# Fitting a nanobody to Immunity protein 22

A lone arginine stands out among the aspartates and glutamates at this site on bacterial Immunity protein 22.

Target sequence: MSTYNVTTKIHVWLGKTAQSREEFARYFDGSPAGHDQGHGASQFDHDLQLAWYDDDLIGVYYNEEDDSLATAIDEIPTSPRSIGQIQARCQEVGLTAANAMFYYEYAGLVVPDPARRYNDLTYLGCFDNA

Starting nanobody: QVQLQESGGGLVQAGGSLRLSCAASGNFPITNPMGWYRQAPGKEREFVASIKWGGSADYADSVKGRFTISRDNAKNTVYLQMNSLKPEDTAVYYCAVERRSRALGRVKEDYWGQGTQVTVSS

Computed backbone of the complex, before any changes:
Amino acid sequence: MSTYNVTTKIHVWLGKTAQSREEFARYFDGSPAGHDQGHGASQFDHDLQLAWYDDDLIGVYYNEEDDSLATAIDEIPTSPRSIGQIQARCQEVGLTAANAMFYYEYAGLVVPDPARRYNDLTYLGCFDNA
Amino acid sequence: QVQLQESGGGLVQAGGSLRLSCAASGNFPITNPMGWYRQAPGKEREFVASIKWGGSADYADSVKGRFTISRDNAKNTVYLQMNSLKPEDTAVYYCAVERRSRALGRVKEDYWGQGTQVTVSS
Repeated sequence: MSTYNVTTKIHVWLGKTAQSREEFARYFDGSPAGHDQGHGASQFDHDLQLAWYDDDLIGVYYNEEDDSLATAIDEIPTSPRSIGQIQARCQEVGLTAANAMFYYEYAGLVVPDPARRYNDLTYLGCFDNA
Repeated sequence: QVQLQESGGGLVQAGGSLRLSCAASGNFPITNPMGWYRQAPGKEREFVASIKWGGSADYADSVKGRFTISRDNAKNTVYLQMNSLKPEDTAVYYCAVERRSRALGRVKEDYWGQGTQVTVSS
């Protein structure tokens, strides 16, 4: 198969936010209502310098009950090997709790300024998605 | 814990309409597709409709043109407007939130509601 598969990598953001679920989710809303004036791009697109994102490749998780890191990591749809790498990365950056997570399965993504917060969360990096 | 609460089921005469709702709460993948499945007695559960975060919808052939799925992203609620109901639409209707299981060894089942009964009488 010669077709490039963009889902061979997964980018992960993880952490705590004081935002409500509705506020956290608004970051990803590209709203079809923006079609009249080209307002289809979300804040997620803007922060990552993208024209748009494929909502088949993104996942967004918010925990209303607690800030269990293990629960947030369990929602990431990647291999056990990459889950282990994500856990190790959390230890490296001192991240011990998370009420929110999002990921983007796009091998071509280059996150501009990986050290800044994105929607209040920490960018953990790019991992193999296999 | 995720909770999917369906509502709006009931008894209706053929040709009538019902609107189902399903509100998702708890810890779940909030931008994943949501949808509806149904199961009639003695039959396998079958797909009815789904809708992506961006609004793109997909329908089973048997309901296309009669049913409309929509979602309110701010409330994490999905709706199924069922028009021109037929006796063969009688089933328990289940709300689902899709989980993405792409990695080897990490297969995860979708999240499911407990279902709401829809009965269409002749």

That arginine is target R21, and the binder's CDR1 loop rests against it. CDR2 meets target D55 and D56, while CDR3 reaches target D74 and E105. Numbering is sequential along each chain. Every structure and binding outcome here is a computed prediction, not a measurement.

## 1. L104→P

Problem: What does a rigid proline do in CDR3?

Solution: The mutant ranks higher and is kept. Leucine only grazed target P80, proline makes no lasting contact, and binder T31 loses a hydrogen bond to target V60. Contacts don't explain the gain; loop stiffening might.

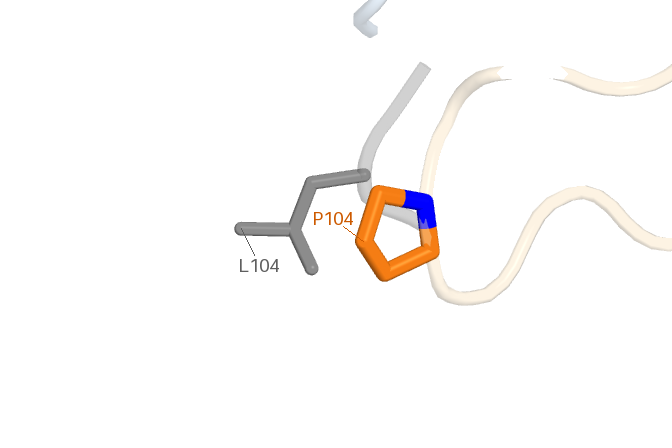
L104→P, old side chain gray and new orange, with no target residue (blue elsewhere) near enough to draw. Only one of the repeated predictions is pictured each time, with dashes for its possible hydrogen bonds; the description keeps to bonds found in a majority of the models.

## 2. K52→S

Problem: Can serine stand in for this CDR2 lysine?

Solution: The ranking is about level, so lysine stays. A salt bridge with target D56 gives way to a hydrogen bond with D55, apparently a fair exchange.

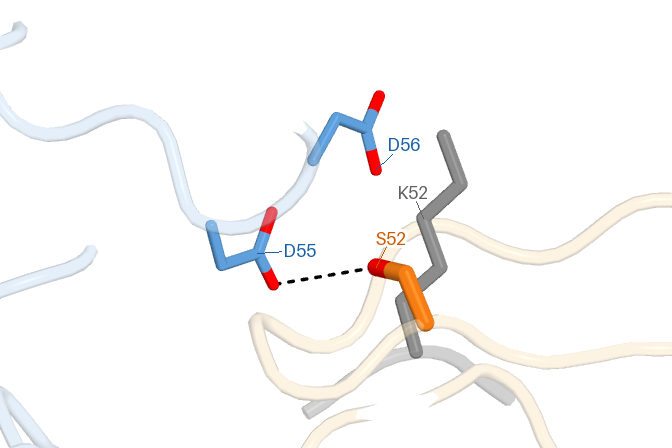
K52→S beside target D55 and D56.

## 3. T31→I + R99→L

Problem: What happens when CDR1 and CDR3 become more hydrophobic?

Solution: The pair is predicted to diminish binding. Threonine lay against target V60, and arginine paired with target E75. The mutant cannot be placed reliably, and neither swap can be singled out.

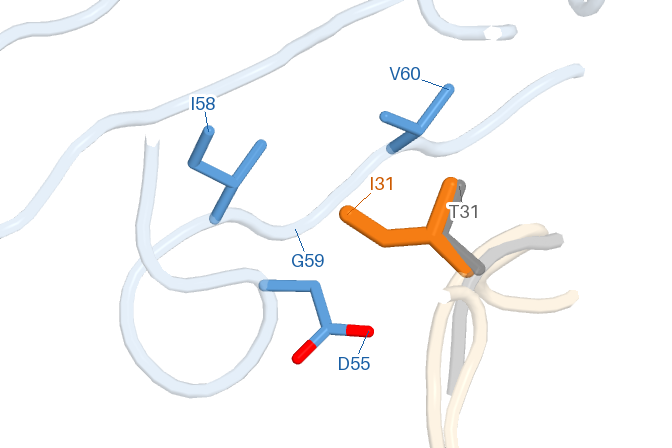
T31→I near target D55, I58 and V60.

## 4. G26→N

Problem: How does CDR1 take to a side chain here?

Solution: It comes out behind. Glycine's backbone hydrogen-bonded to target R21, whereas the mutant has no dependable placement. The loop may need glycine's small size or flexibility.

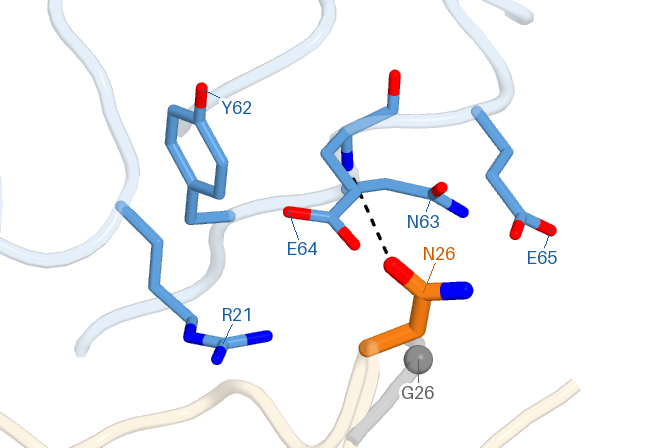
G26→N near target R21, Y62 and E64.

## 5. E98→Q + A103→G

Problem: What if CDR3 sheds a negative charge and a methyl group?

Solution: The mutant comes out ahead, and both swaps carry forward. Binder position 98 has no stable contact either way, and glycine gives up alanine's contact with target T78. Binder R102 shifts its packing from target E105 to P77 and T78. Less repulsion from this acidic site or a freer loop could be responsible.

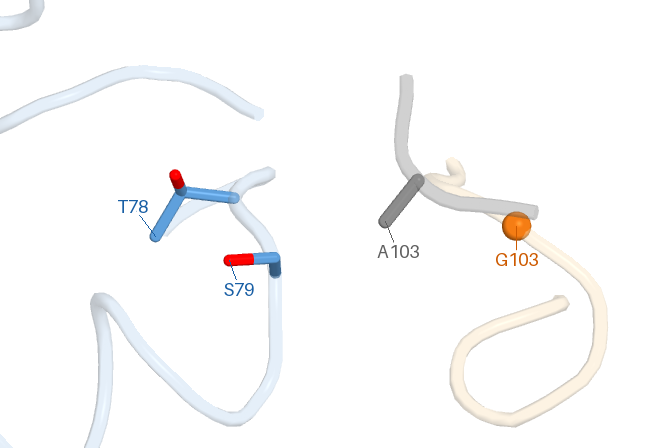
A103→G beside target T78 and S79.

## 6. F28→R + Y111→W

Problem: How do a charge in CDR1 and a larger ring in CDR3 fare?

Solution: They rank far lower, with no trustworthy pose. Phenylalanine leaned on target R21, while tyrosine only brushed target E75. The new arginine may repel R21, though the pairing leaves the cause open.

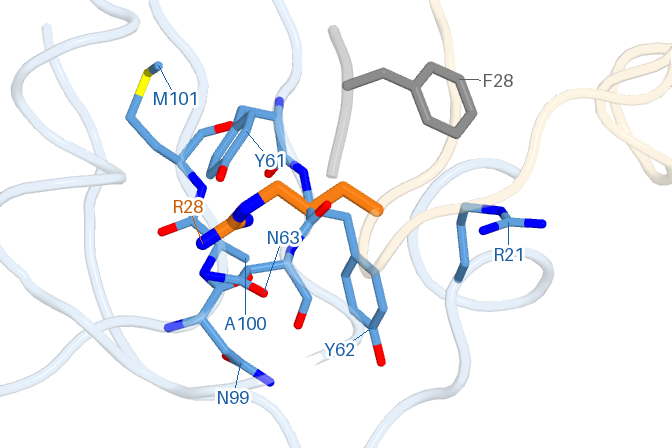
F28→R, laid onto the earlier design's pose, near target R21, Y61 and Y62.

## 7. R106→T

Problem: What follows when this CDR3 arginine becomes short and neutral?

Solution: Predicted binding diminishes. Arginine formed a salt bridge with target D74, hydrogen-bonded to the backbone of D74, I76 and T78, and lay along S79, P80 and I83. Threonine keeps none of this. Binder R102 moves its salt bridge from target E105 to D74, seemingly too little to compensate.

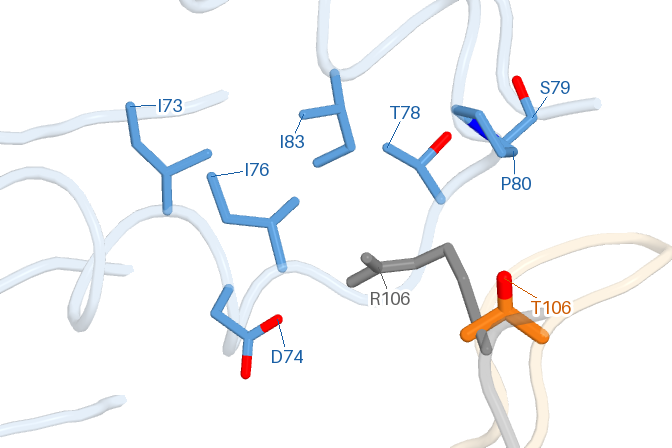
R106→T near target D74, I76, T78 and I83.

## 8. R102→K

Problem: Does it matter which cation occupies this CDR3 position?

Solution: The prediction hardly moves, and arginine remains. Lysine still rests on target P77 and T78 but lacks the hydrogen bond to P77's backbone and the E105 salt bridge, suggesting both are dispensable.

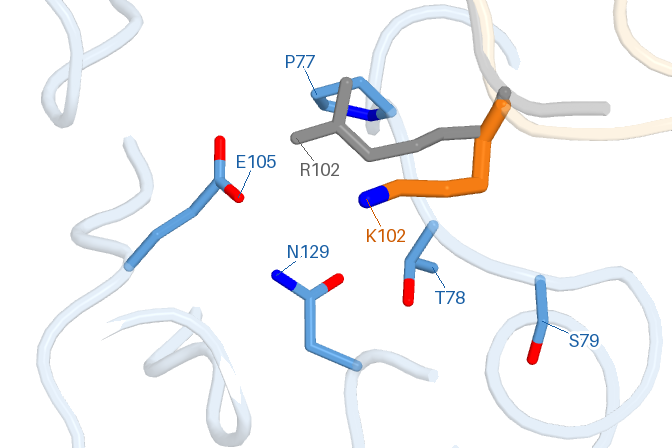
R102→K near target P77, T78 and E105.

## 9. G55→P

Problem: What does proline do in CDR2?

Solution: This mutant ranks lower. Neither residue holds the target, so altered loop shape is a plausible cause. Binder T31 and W53 gain contacts, but framework A74 and N76 lose theirs with target E22 and R21.

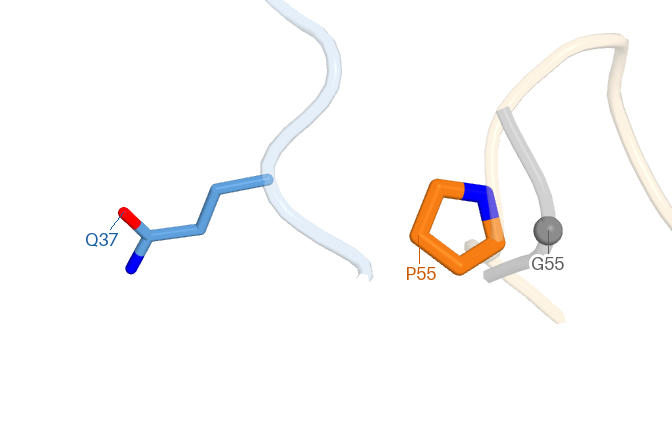
G55→P near target Q37.

## 10. R106→P

Problem: And proline in place of this CDR3 arginine?

Solution: It roughly ties with the best design so far and is not adopted. Arginine's network around target D74 shrinks to a faint touch on T78. New contacts may compensate: binder R100 pairs with target E105, and binder P104 meets target N129 and A130.

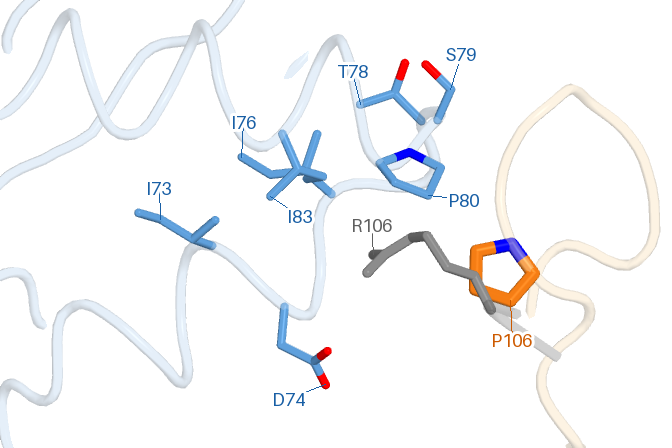
R106→P near target D74, T78 and P80.

## 11. G54→L

Problem: What if this CDR2 glycine acquires a hydrophobic side chain?

Solution: The swap is predicted to boost binding and is kept. Leucine preserves the backbone hydrogen bond to target D55 and settles against target Y53 and D55. Neighbouring binder W53 also gains packing and a backbone hydrogen bond with D55. Leucine probably covers surface that glycine left bare.

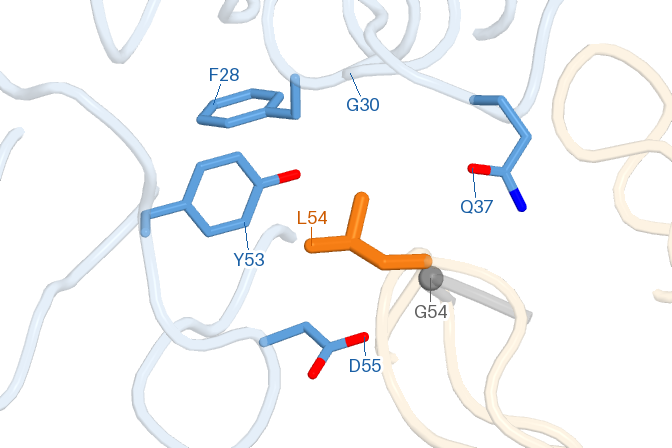
G54→L near target F28, Y53 and D55.

## 12. N32→D

Problem: How does an acid compare with an amide in CDR1?

Solution: The acid comes out behind. Asparagine's light touch on target I58 disappears, and binder F28 leaves target R21, although binder P29 and T31 gain contacts. Negative charge may suit this acidic surface poorly.

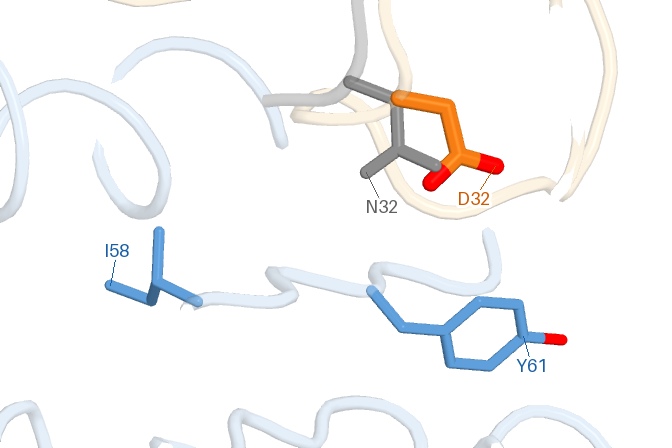
N32→D near target I58 and Y61.

## 13. G26→S + R106→Y

Problem: What comes of serine in CDR1 with tyrosine in CDR3?

Solution: Predicted binding diminishes sharply. Serine presses on target E64, which glycine only skimmed, but binder F28 and I30 both lose target R21. Tyrosine trades arginine's network around target D74 for a glancing contact with P80. Either loop could account for the drop.

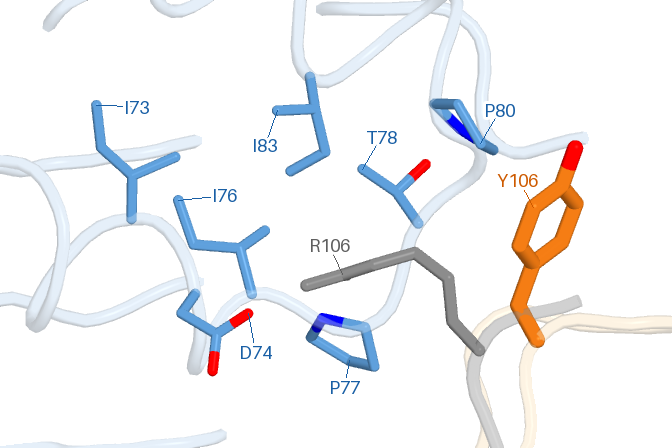
R106→Y near target D74, T78 and P80.

## 14. G26→N + I30→L

Problem: How does that CDR1 asparagine fare with a leucine nearby?

Solution: The mutant ranks far lower. Neither new residue holds the target. Isoleucine's packing against target R21 and V60 is gone, along with its backbone hydrogen bond to V60, and binder F28 also loses R21. G26→N alone hurt an earlier design, so leucine's share is uncertain.

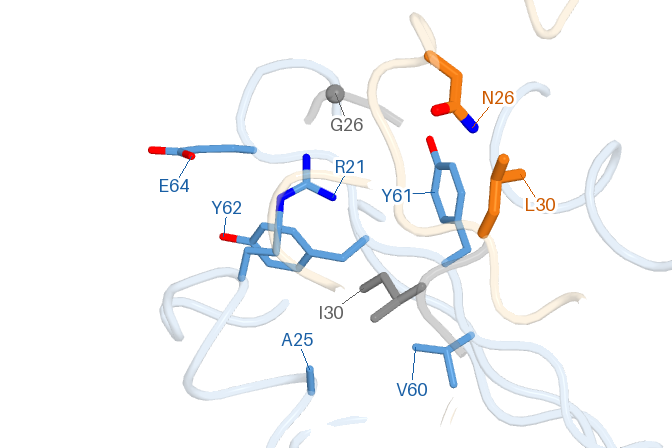
G26→N + I30→L near target R21, V60 and Y62.

## 15. V107→G + K108→Y

Problem: What if one CDR3 residue shrinks and its neighbour turns aromatic?

Solution: The pair comes out far behind in the prediction. Binder position 107 has no lasting contact before or after, and tyrosine offers nothing in place of lysine's salt bridge with target D74. Binder R100 also loses contacts with target D55 and D56 while gaining E105. Lost charge, a looser loop or both may be responsible.

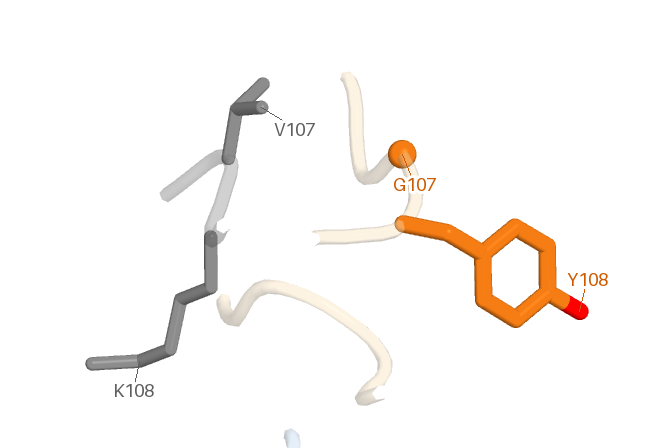
V107→G + K108→Y, with the old binder laid onto the new pose and no target residue near enough to draw.

## 16. K52→H

Problem: Can histidine take this lysine's place in CDR2?

Solution: The swap is predicted to diminish binding greatly. Lysine lay against target D56 and paired with its charge; the mutant finds no reliable pose. Since serine was tolerated earlier, charge loss alone is an unlikely explanation, and the ring may fit poorly.

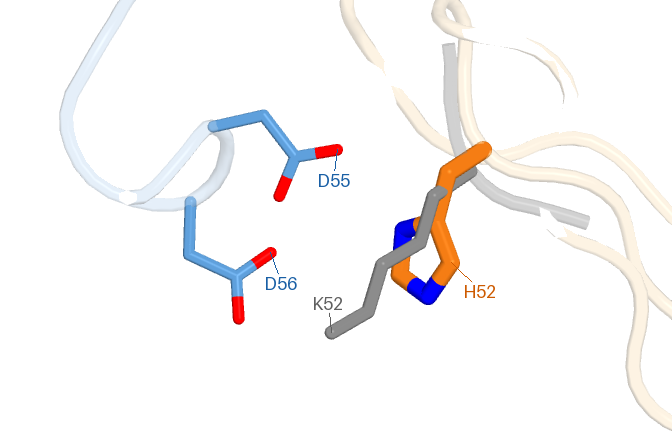
K52→H beside target D55 and D56.

## What this target wants

The best design overall carries G54→L + E98→Q + A103→G + L104→P. It ranks far higher than the start, with moderate confidence in its modelled interface.

Final nanobody: QVQLQESGGGLVQAGGSLRLSCAASGNFPITNPMGWYRQAPGKEREFVASIKWLGSADYADSVKGRFTISRDNAKNTVYLQMNSLKPEDTAVYYCAVQRRSRGPGRVKEDYWGQGTQVTVSS

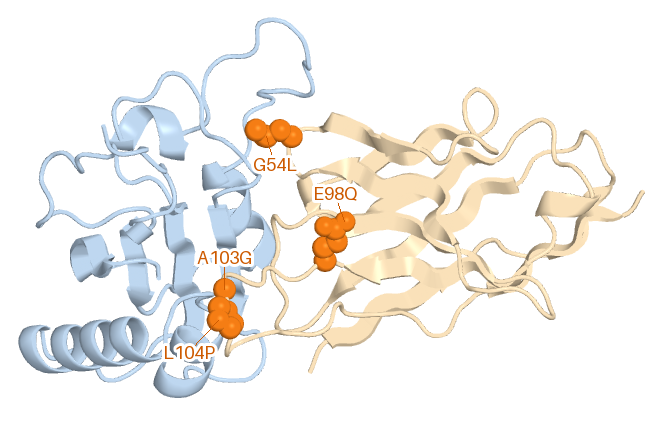
The final complex, target pale blue and binder pale orange, with side chains that differ from the start as orange spheres.

In CDR1, the predictions favor hydrophobic F28 and I30 against target R21, with I30 bonded backbone to backbone with target V60. In CDR2, they favor bulky W53 and L54 over target Y53 and D55. Binder K52 pairs with target D56, though serine is tolerated.

In CDR3, they favor long, positive side chains: R100 bonds to the target backbone at D55 and I58, R102 meets target E105, and R106 and K108 share target D74. Lysine at 102 or proline at 106 ranks about the same.

The predictions argue against asparagine at binder position 26, aspartate at 32, histidine at 52, proline at 55 and threonine at 106. Paired swaps also suggest caution in replacing binder F28, I30 or K108.